A lone valine, set among other nonpolar side chains on a helix, lies at the heart of the site considered here, on a helix-turn-helix transcriptional regulator from Salinibacter. Beside that helix runs a loop bearing a tyrosine and several charged residues. A 67-residue minibinder faces helix and loop with its own first and third helices.

Target sequence: MSLDRFGENVRRERKNQGYSQADLAEKVDISRTYLSQIEQGRAQNLSLRLAQRLSTVLGIKSPYQEGDEDEEKDEEDIPQSLREFAEEDGLPPEDVRMLAGIEYRGERPQDPQQWRILYNVIKTASESSNTS

Starting binder: GPAAEADFIFSQIYDAIRKYLPTKKMRKEFFDLKDRLKKEFVENGETLDELDENINEGVRKIILDDQ

A model of the two together, with the target as the first chain:
């Protein structure tokens, strides 16, 4: 897992649990400024121990999990907005992987409604093409 | 704003469905559809649900008419 992905996970889960950056930084015994750098993916010397403490406090996966790196697995790099859409609409896992795997030349969808619009049109296009 | 939101949505849609638009004619029809629906979305103050519905109707017609 890249440090950019880990930083995003830390920020997302910190907010979900209602911690300020200062609160979390105190819990893991680092400066607020360094935590901000970690969340932005800009920390230059993120230790295994600190990554594990953040992961444990927040209940998220460590970037150094058990020697199994996640950078090559698409299913584990699923945006939060897509997870929200999938949970709300009950999408099959294969459809979630399909949406996450699309190569976007710009930014990917950023909220569940944008994912819903994209999913709907993909299904429409696929179904219409199958009438031949 | 609404115009930028529409541009964002249509760019993602094209990236996802361009394989269903194999001809230059179909791709031009998609971009013509985009321009029309973006204008309507902005000028009429449409909801995202209404835009969604109009996109699907337009895409369906493009694909079925060229099969």
């Amino acid at each position: 897992m890249s440090l950019d992905r880990f930083g995003e996970n830390v920020r997302r889960e910190r907010k979900n649990q209602g911690y300020s950056q200062a609160d979390l930084a105190e819990k893991v015994d680092i400066s607020r400024t360094y935590l901000s750098q970690i969340e932005q993916g800009r920390a230059q010397n993120l230790s295994l121990r600190l990554a594990q403490r953040l992961s444990t406090v927040l209940g998220i996966k460590s970037p150094y999990q058990e020697g199994d790196e996640d950078e090559e697995k698409d299913e584990e790099d699923i945006p939060q907005s897509l997870r929200e859409f999938a949970e709300e609409d009950g999408l099959p896992p294969e459809d979630v992987r399909m949406l996450a795997g699309i190569e976007y030349r710009g930014e990917r969808p950023q909220d569940p409604q944008q994912w819903r619009i994209l999913y709907n049109v993909i299904k429409t296009a696929s179904e219409s093409s199958n009438t031949s | 704003g609404p115009a930028a939101e529409a541009d964002f949505i249509f760019s993602q849609i094209y990236d996802a469905i361009r394989k269903y638009l194999p001809t230059k004619k179909m791709r031009k029809e998609f971009f013509d559809l985009k321009d029309r629906l973006k204008k309507e979305f902005v000028e009429n103050g449409e909801t995202l649900d209404e835009l969604d519905e109009n996109i699907n109707e337009g895409v369906r017609k493009i694909i079925l008419d060229d099969q």

Every structure and every effect on binding described here comes from computational prediction, and none is measured. Each round makes one or more replacements in the incumbent, the best design so far, and ranks the variant against it.

## Round 1: position 13

How does I13V, in the binder's first helix, compare with the start?

Result: It ranks far worse. Binder Ile13 rests against target Val121, and with valine, one carbon smaller, the binder cannot be placed reliably. The old contact alone does not explain so large a drop.

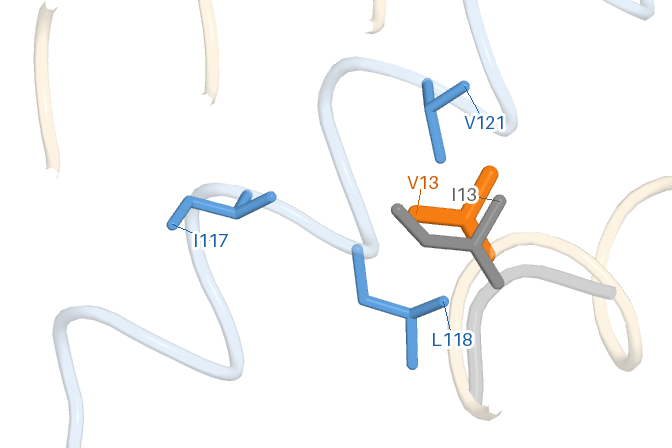
I13V laid onto the earlier pose near target Ile117, Leu118 and Val121, with the old side chain gray, the new one orange and target residues blue. Dashes in these pictures mark polar contacts in a single prediction; only those that persist from model to model count as bonds in the text.

## Round 2: position 52

What follows from D52H, in the third helix?

Result: The variant ranks far worse. Binder Asp52 lies against target Ile117 and hydrogen-bonds to Asn120. A bulkier, mostly uncharged ring may fit poorly there, though the new complex is too uncertain to show it.

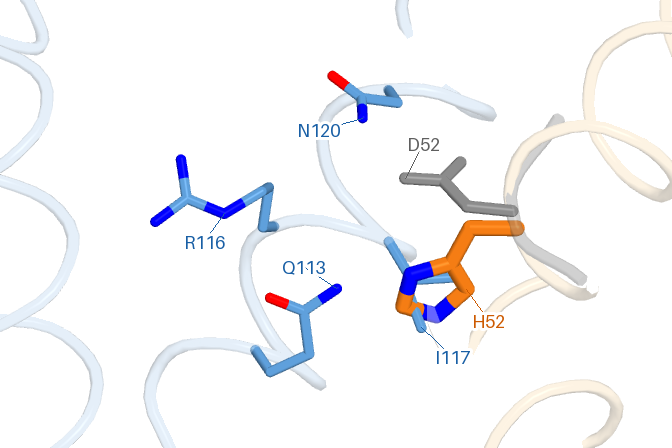
D52H overlaid on the earlier pose, beside target Gln113, Arg116, Ile117 and Asn120.

## Round 3: positions 8 and 63

Where does F8Y/I63L, altering the first and third helices, rank?

Result: Far worse than the incumbent. Binder Phe8 meets target Glu107, Gln110 and Gln114, while binder Ile63 meets target Ala125, Ser128 and Ser129. One replacement adds a hydroxyl and the other moves a branch. No dependable arrangement emerges, and their effects cannot be separated.

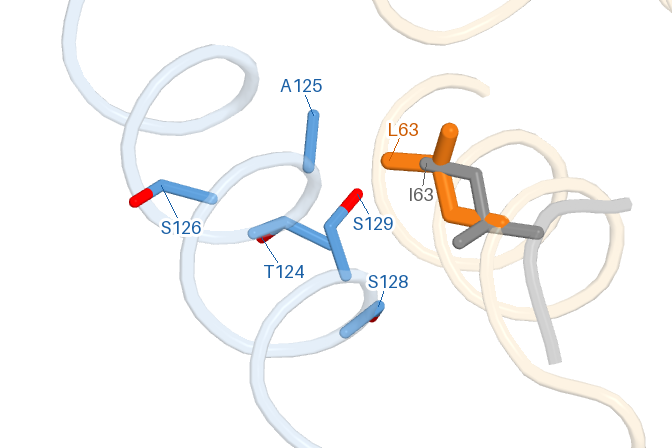
I63L on the earlier pose, near target Ala125, Ser128 and Ser129.

## Round 4: position 17

How does I17W, in the first helix, fare?

Result: Tryptophan ranks far worse. Binder Ile17 nestles among target Val121, Ile122 and Ala125. The double ring is probably too large for this nonpolar patch, but its contacts cannot be assigned with confidence.

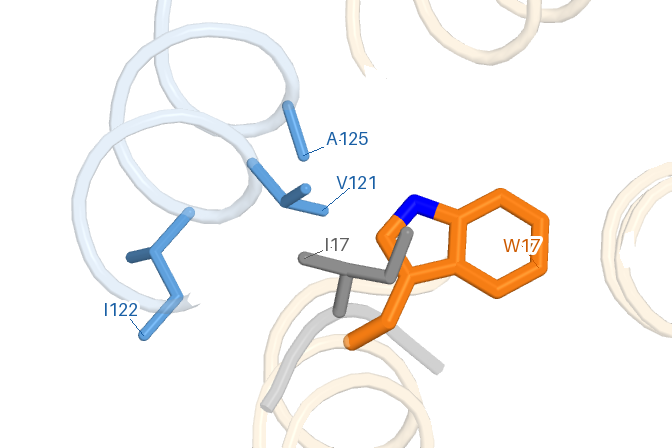
I17W with target Val121, Ile122 and Ala125.

## Round 5: position 48

What does L48E do in the third helix?

Result: This design ranks far worse. Binder Leu48 covers target Gln113 and Ile117. The variant has no trustworthy placement, so it is only an inference that a charge is unwelcome beside the target's isoleucine.

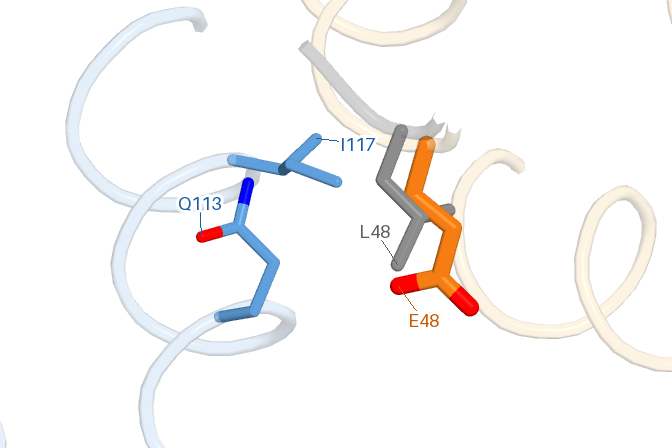
L48E superposed on the earlier pose, with target Gln113 and Ile117.

## Round 6: positions 15 and 52

D15Y/D52K replaces an aspartate on each contacting helix; how does it rank?

Result: The pair ranks far worse. Binder Asp15 touches target Tyr104 and holds Arg105 through a salt bridge and a hydrogen bond to its backbone. Tyrosine cannot form that bridge, and lysine reverses the binder's charge next to target Ile117 and Asn120. Either could be responsible, and the variant's position is unresolved.

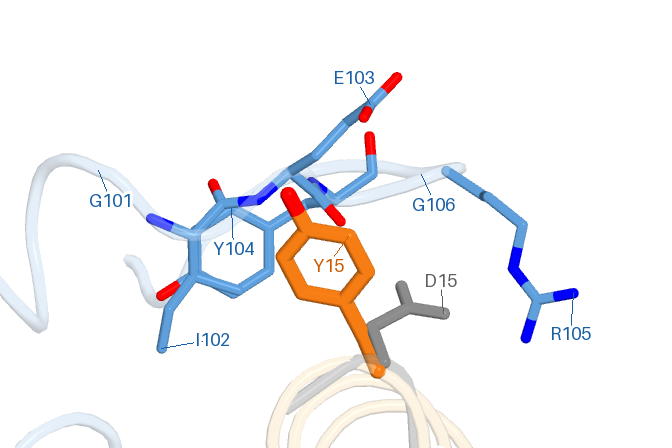
D15Y laid onto the earlier pose, along target Gly101 to Gly106.

## Round 7: position 64

What is the effect of L64F, near the end of the third helix?

Result: It ranks far worse. Binder Leu64 lies against target Ser128 and Thr131. A rigid aromatic ring may sit awkwardly by these small polar residues, but no reliable complex is available to check.

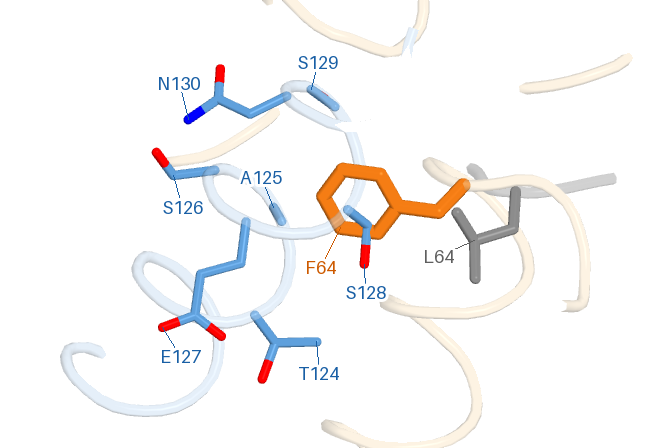
L64F on the earlier pose, alongside target Thr124 to Asn130.

## Round 8: position 8

How does F8L, in the first helix, compare?

Result: Leucine ranks far worse, so the start remains the incumbent. The ring of binder Phe8 spans target Glu107, Gln110 and Gln114. Leucine may offer too little flat surface, although where this variant sits is uncertain.

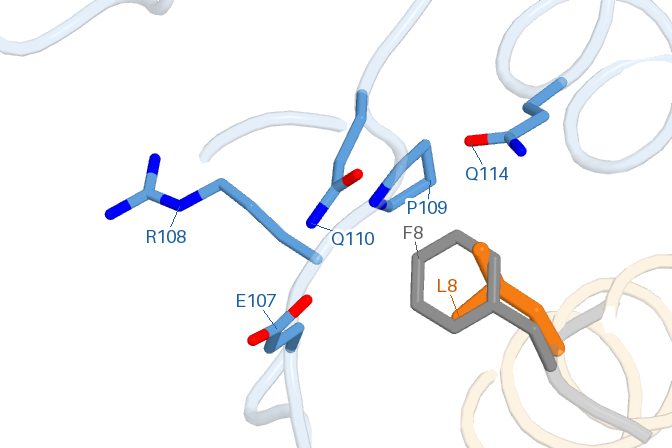
F8L overlaid on the earlier pose, near target Glu107, Gln110 and Gln114.

## Round 9: position 12

What follows from Q12L, in the first helix?

Result: The variant ranks better and becomes the incumbent. Binder Gln12 touches target Tyr104 and Pro109 and hydrogen-bonds to the backbone of Glu107. Leucine gives up that bond, stays against both rings and also reaches target Arg108. The rings and the arginine's hydrocarbon stem plausibly suit a nonpolar partner more than an amide.

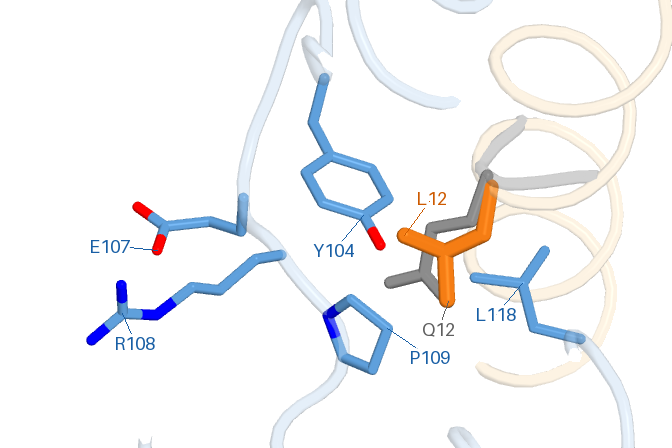
Q12L with the old binder laid onto the new pose, among target Tyr104, Glu107, Arg108 and Pro109.

## Round 10: positions 8 and 34

Where does F8L/K34L, in the first and second helices, rank?

Result: Worse than the incumbent. Binder Leu8 only grazes target Glu107 and Gln114, where phenylalanine sits snugly. Binder Lys34 hydrogen-bonds to the backbone of target Val57, whereas Leu34 finds no lasting partner. Round 8 casts suspicion on F8L, but either loss may contribute here.

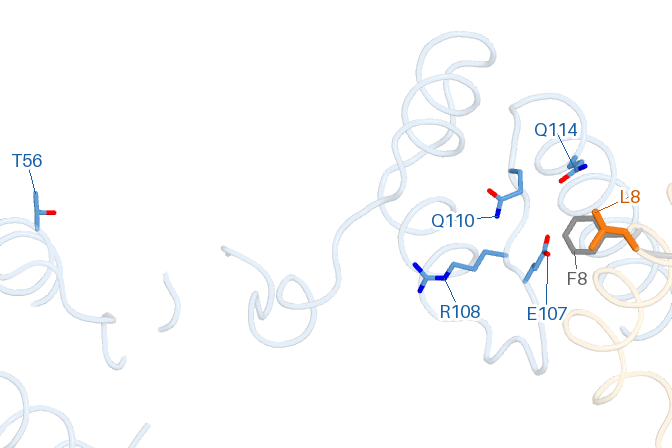
F8L near target Glu107, Arg108, Gln110 and Gln114.

## Round 11: position 56

What does N56S do in the third helix?

Result: The ranking is about level, and the incumbent stays. Binder Asn56 touches target Asn120 and Thr124, hydrogen-bonding to Thr124 and the Val121 backbone. Serine retains only the packing against Thr124, while binder Asp52 now leans on target Asn120. Either those hydrogen bonds add little or the new contact compensates.

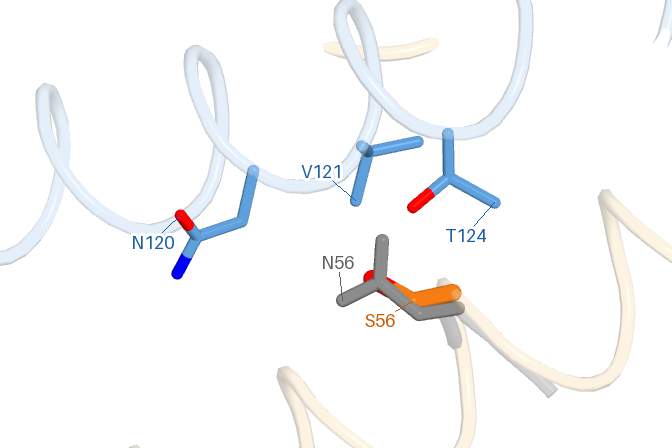
N56S with target Asn120, Val121 and Thr124.

## Round 12: positions 49 and 52

How does D49I/D52T, in the third helix, fare?

Result: It ranks about the same and is not kept. Binder Asp49 hydrogen-bonds to target Gln113, but Ile49 makes no persistent contact. Binder Thr52 stays against target Ile117 without the bond to Asn120. Binder Leu48 also loses its packing with target Gln113 and Ile117, as does binder Asn56 with target Asn120. This edge of the interface seems tolerant in the present incumbent.

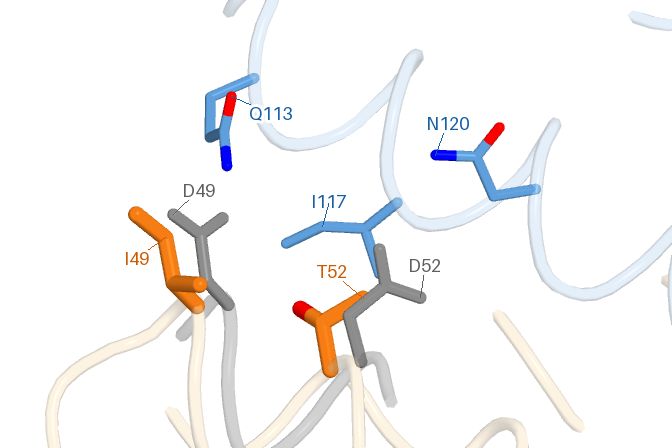
D49I/D52T with target Gln113, Ile117 and Asn120.

## Round 13: position 20

What is the effect of Y20V, late in the first helix?

Result: The rank hardly moves, and tyrosine stays. Binder Tyr20 lies across target Ala125, Ser126 and Ser129, while valine merely brushes Ala125 and Ser129. Binder Ile17, Val59 and Ile63 lose touch with target Val121, Ala125 and Ser129, respectively. The contacts do not explain why this costs so little.

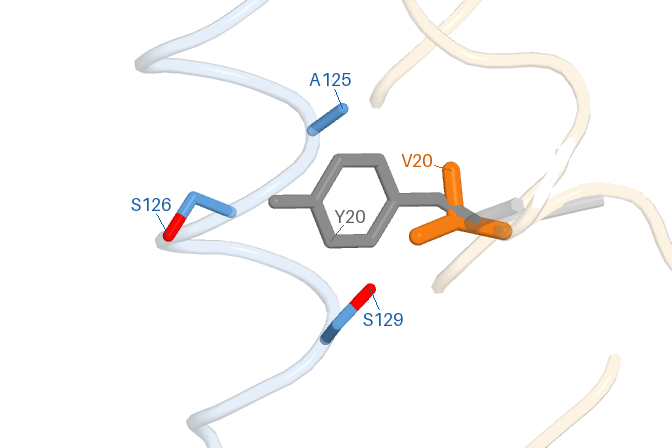
Y20V beside target Ala125, Ser126 and Ser129.

## Round 14: position 31

How does F31N, in the second helix, compare?

Result: Variant and incumbent rank about alike, so nothing is carried forward. Binder Phe31 touches target Gln17, away from the main site, and asparagine has no stable contact. That outlying interaction appears dispensable.

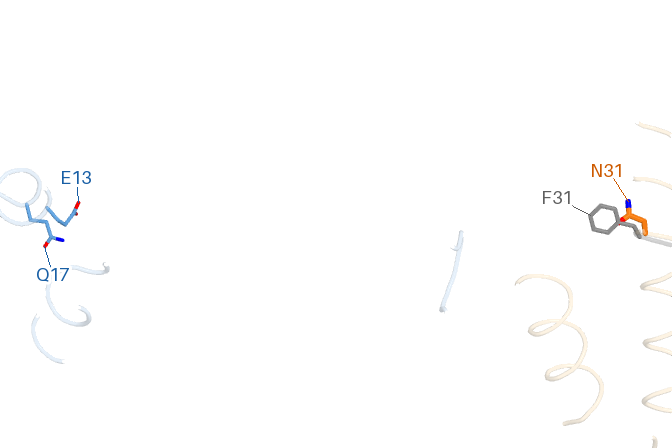
F31N near target Glu13 and Gln17.

## Round 15: positions 13 and 66

Where does I13V/D66N, in the first and third helices, rank?

Result: It ranks better, and both replacements join Q12L in the incumbent. Binder Val13 meets target Val121 just as isoleucine does, and neither Asp66 nor Asn66 of the binder steadily touches the target, so contacts leave the gain unexplained. Since I13V alone ranks far worse in round 1, its effect may depend on Leu12, or removing the charge at position 66 may outweigh it.

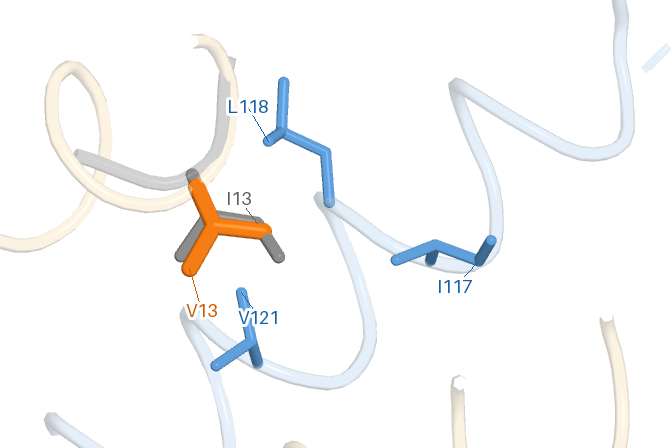
I13V with target Ile117, Leu118 and Val121.

## Round 16: positions 13 and 60

What follows from V13L/R60G, in the first and third helices?

Result: The pair ranks worse and is set aside. Binder Leu13 reaches target Ile117 and Leu118 as well as Val121. Binder Arg60 rests on target Thr124, whereas glycine scarcely reaches Thr124 or Ser128, and binder Val59 parts from target Ala125. Glycine may loosen the helix, or leucine may crowd the interface; this round cannot tell which.

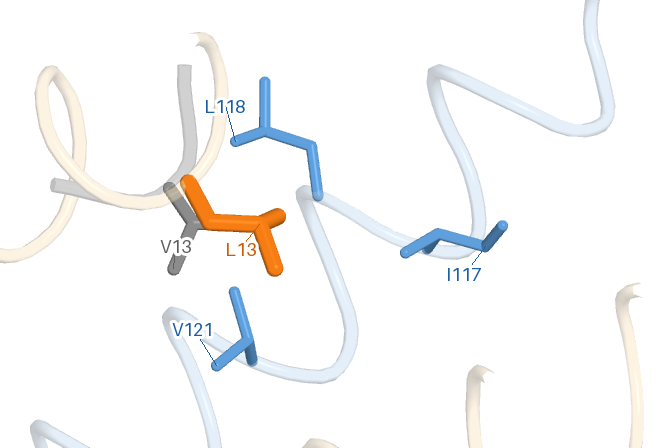
V13L with target Ile117, Leu118 and Val121.

## Round 17: position 16

What does A16G do in the first helix?

Result: Glycine ranks better and enters the incumbent. Binder Ala16 presses against target Leu118 and Ile122, while Gly16 only skims these and Ile102. Glycine usually destabilizes a helix, and the lighter contact does not account for the gain. Removing the methyl might let neighboring side chains settle more comfortably.

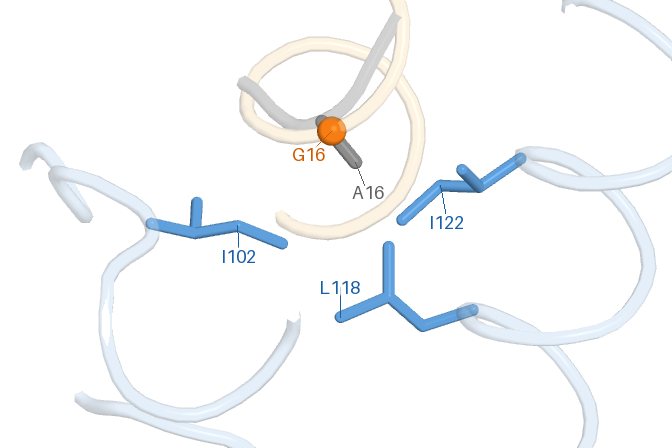
A16G with target Ile102, Leu118 and Ile122.

## What the target favors

The best design overall carries Q12L/I13V/A16G/D66N. It ranks far better than the start, and its interface is predicted with confidence.

Final binder: GPAAEADFIFSLVYDGIRKYLPTKKMRKEFFDLKDRLKKEFVENGETLDELDENINEGVRKIILDNQ

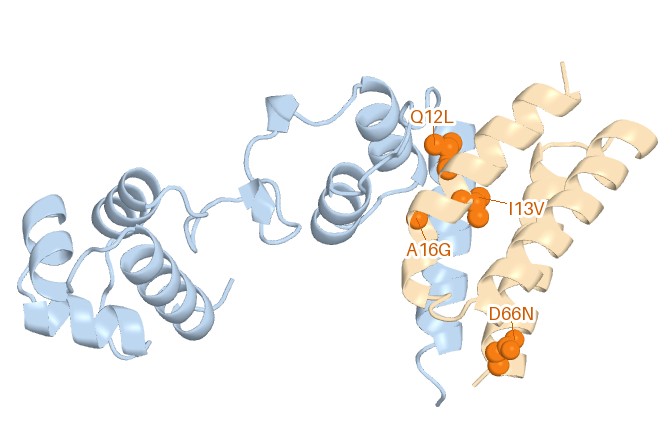
The whole final complex, with the target pale blue, the binder pale orange and side chains that differ from the start as orange spheres.

Along the target's loop, the predictions favor a binder with phenylalanine at position 8 and nonpolar leucine at 12, the latter against target Tyr104, Arg108 and Pro109. Binder Asp15 keeps its modelled salt bridge to target Arg105, although its contribution is never isolated.

Along the target's helix, they favor compact nonpolar side chains. Binder Val13, Ile17, Ile55 and Val59 surround target Val121, with Ile9 and Ile63 extending the binder's contact on either side and glycine preferred to alanine at 16. The support for binder Val13 holds only in the company of Leu12 and Asn66. Binder positions 20, 31 and 56, and 49 and 52 together, accept the replacements of rounds 11 to 14 with little change in predicted binding.

The predictions disfavor leucine at binder position 8 and, at least in the starting design, tryptophan at 17, glutamate at 48, histidine at 52 and phenylalanine at 64. They also weigh against F8Y/I63L, D15Y/D52K and V13L/R60G, each judged only as a pair.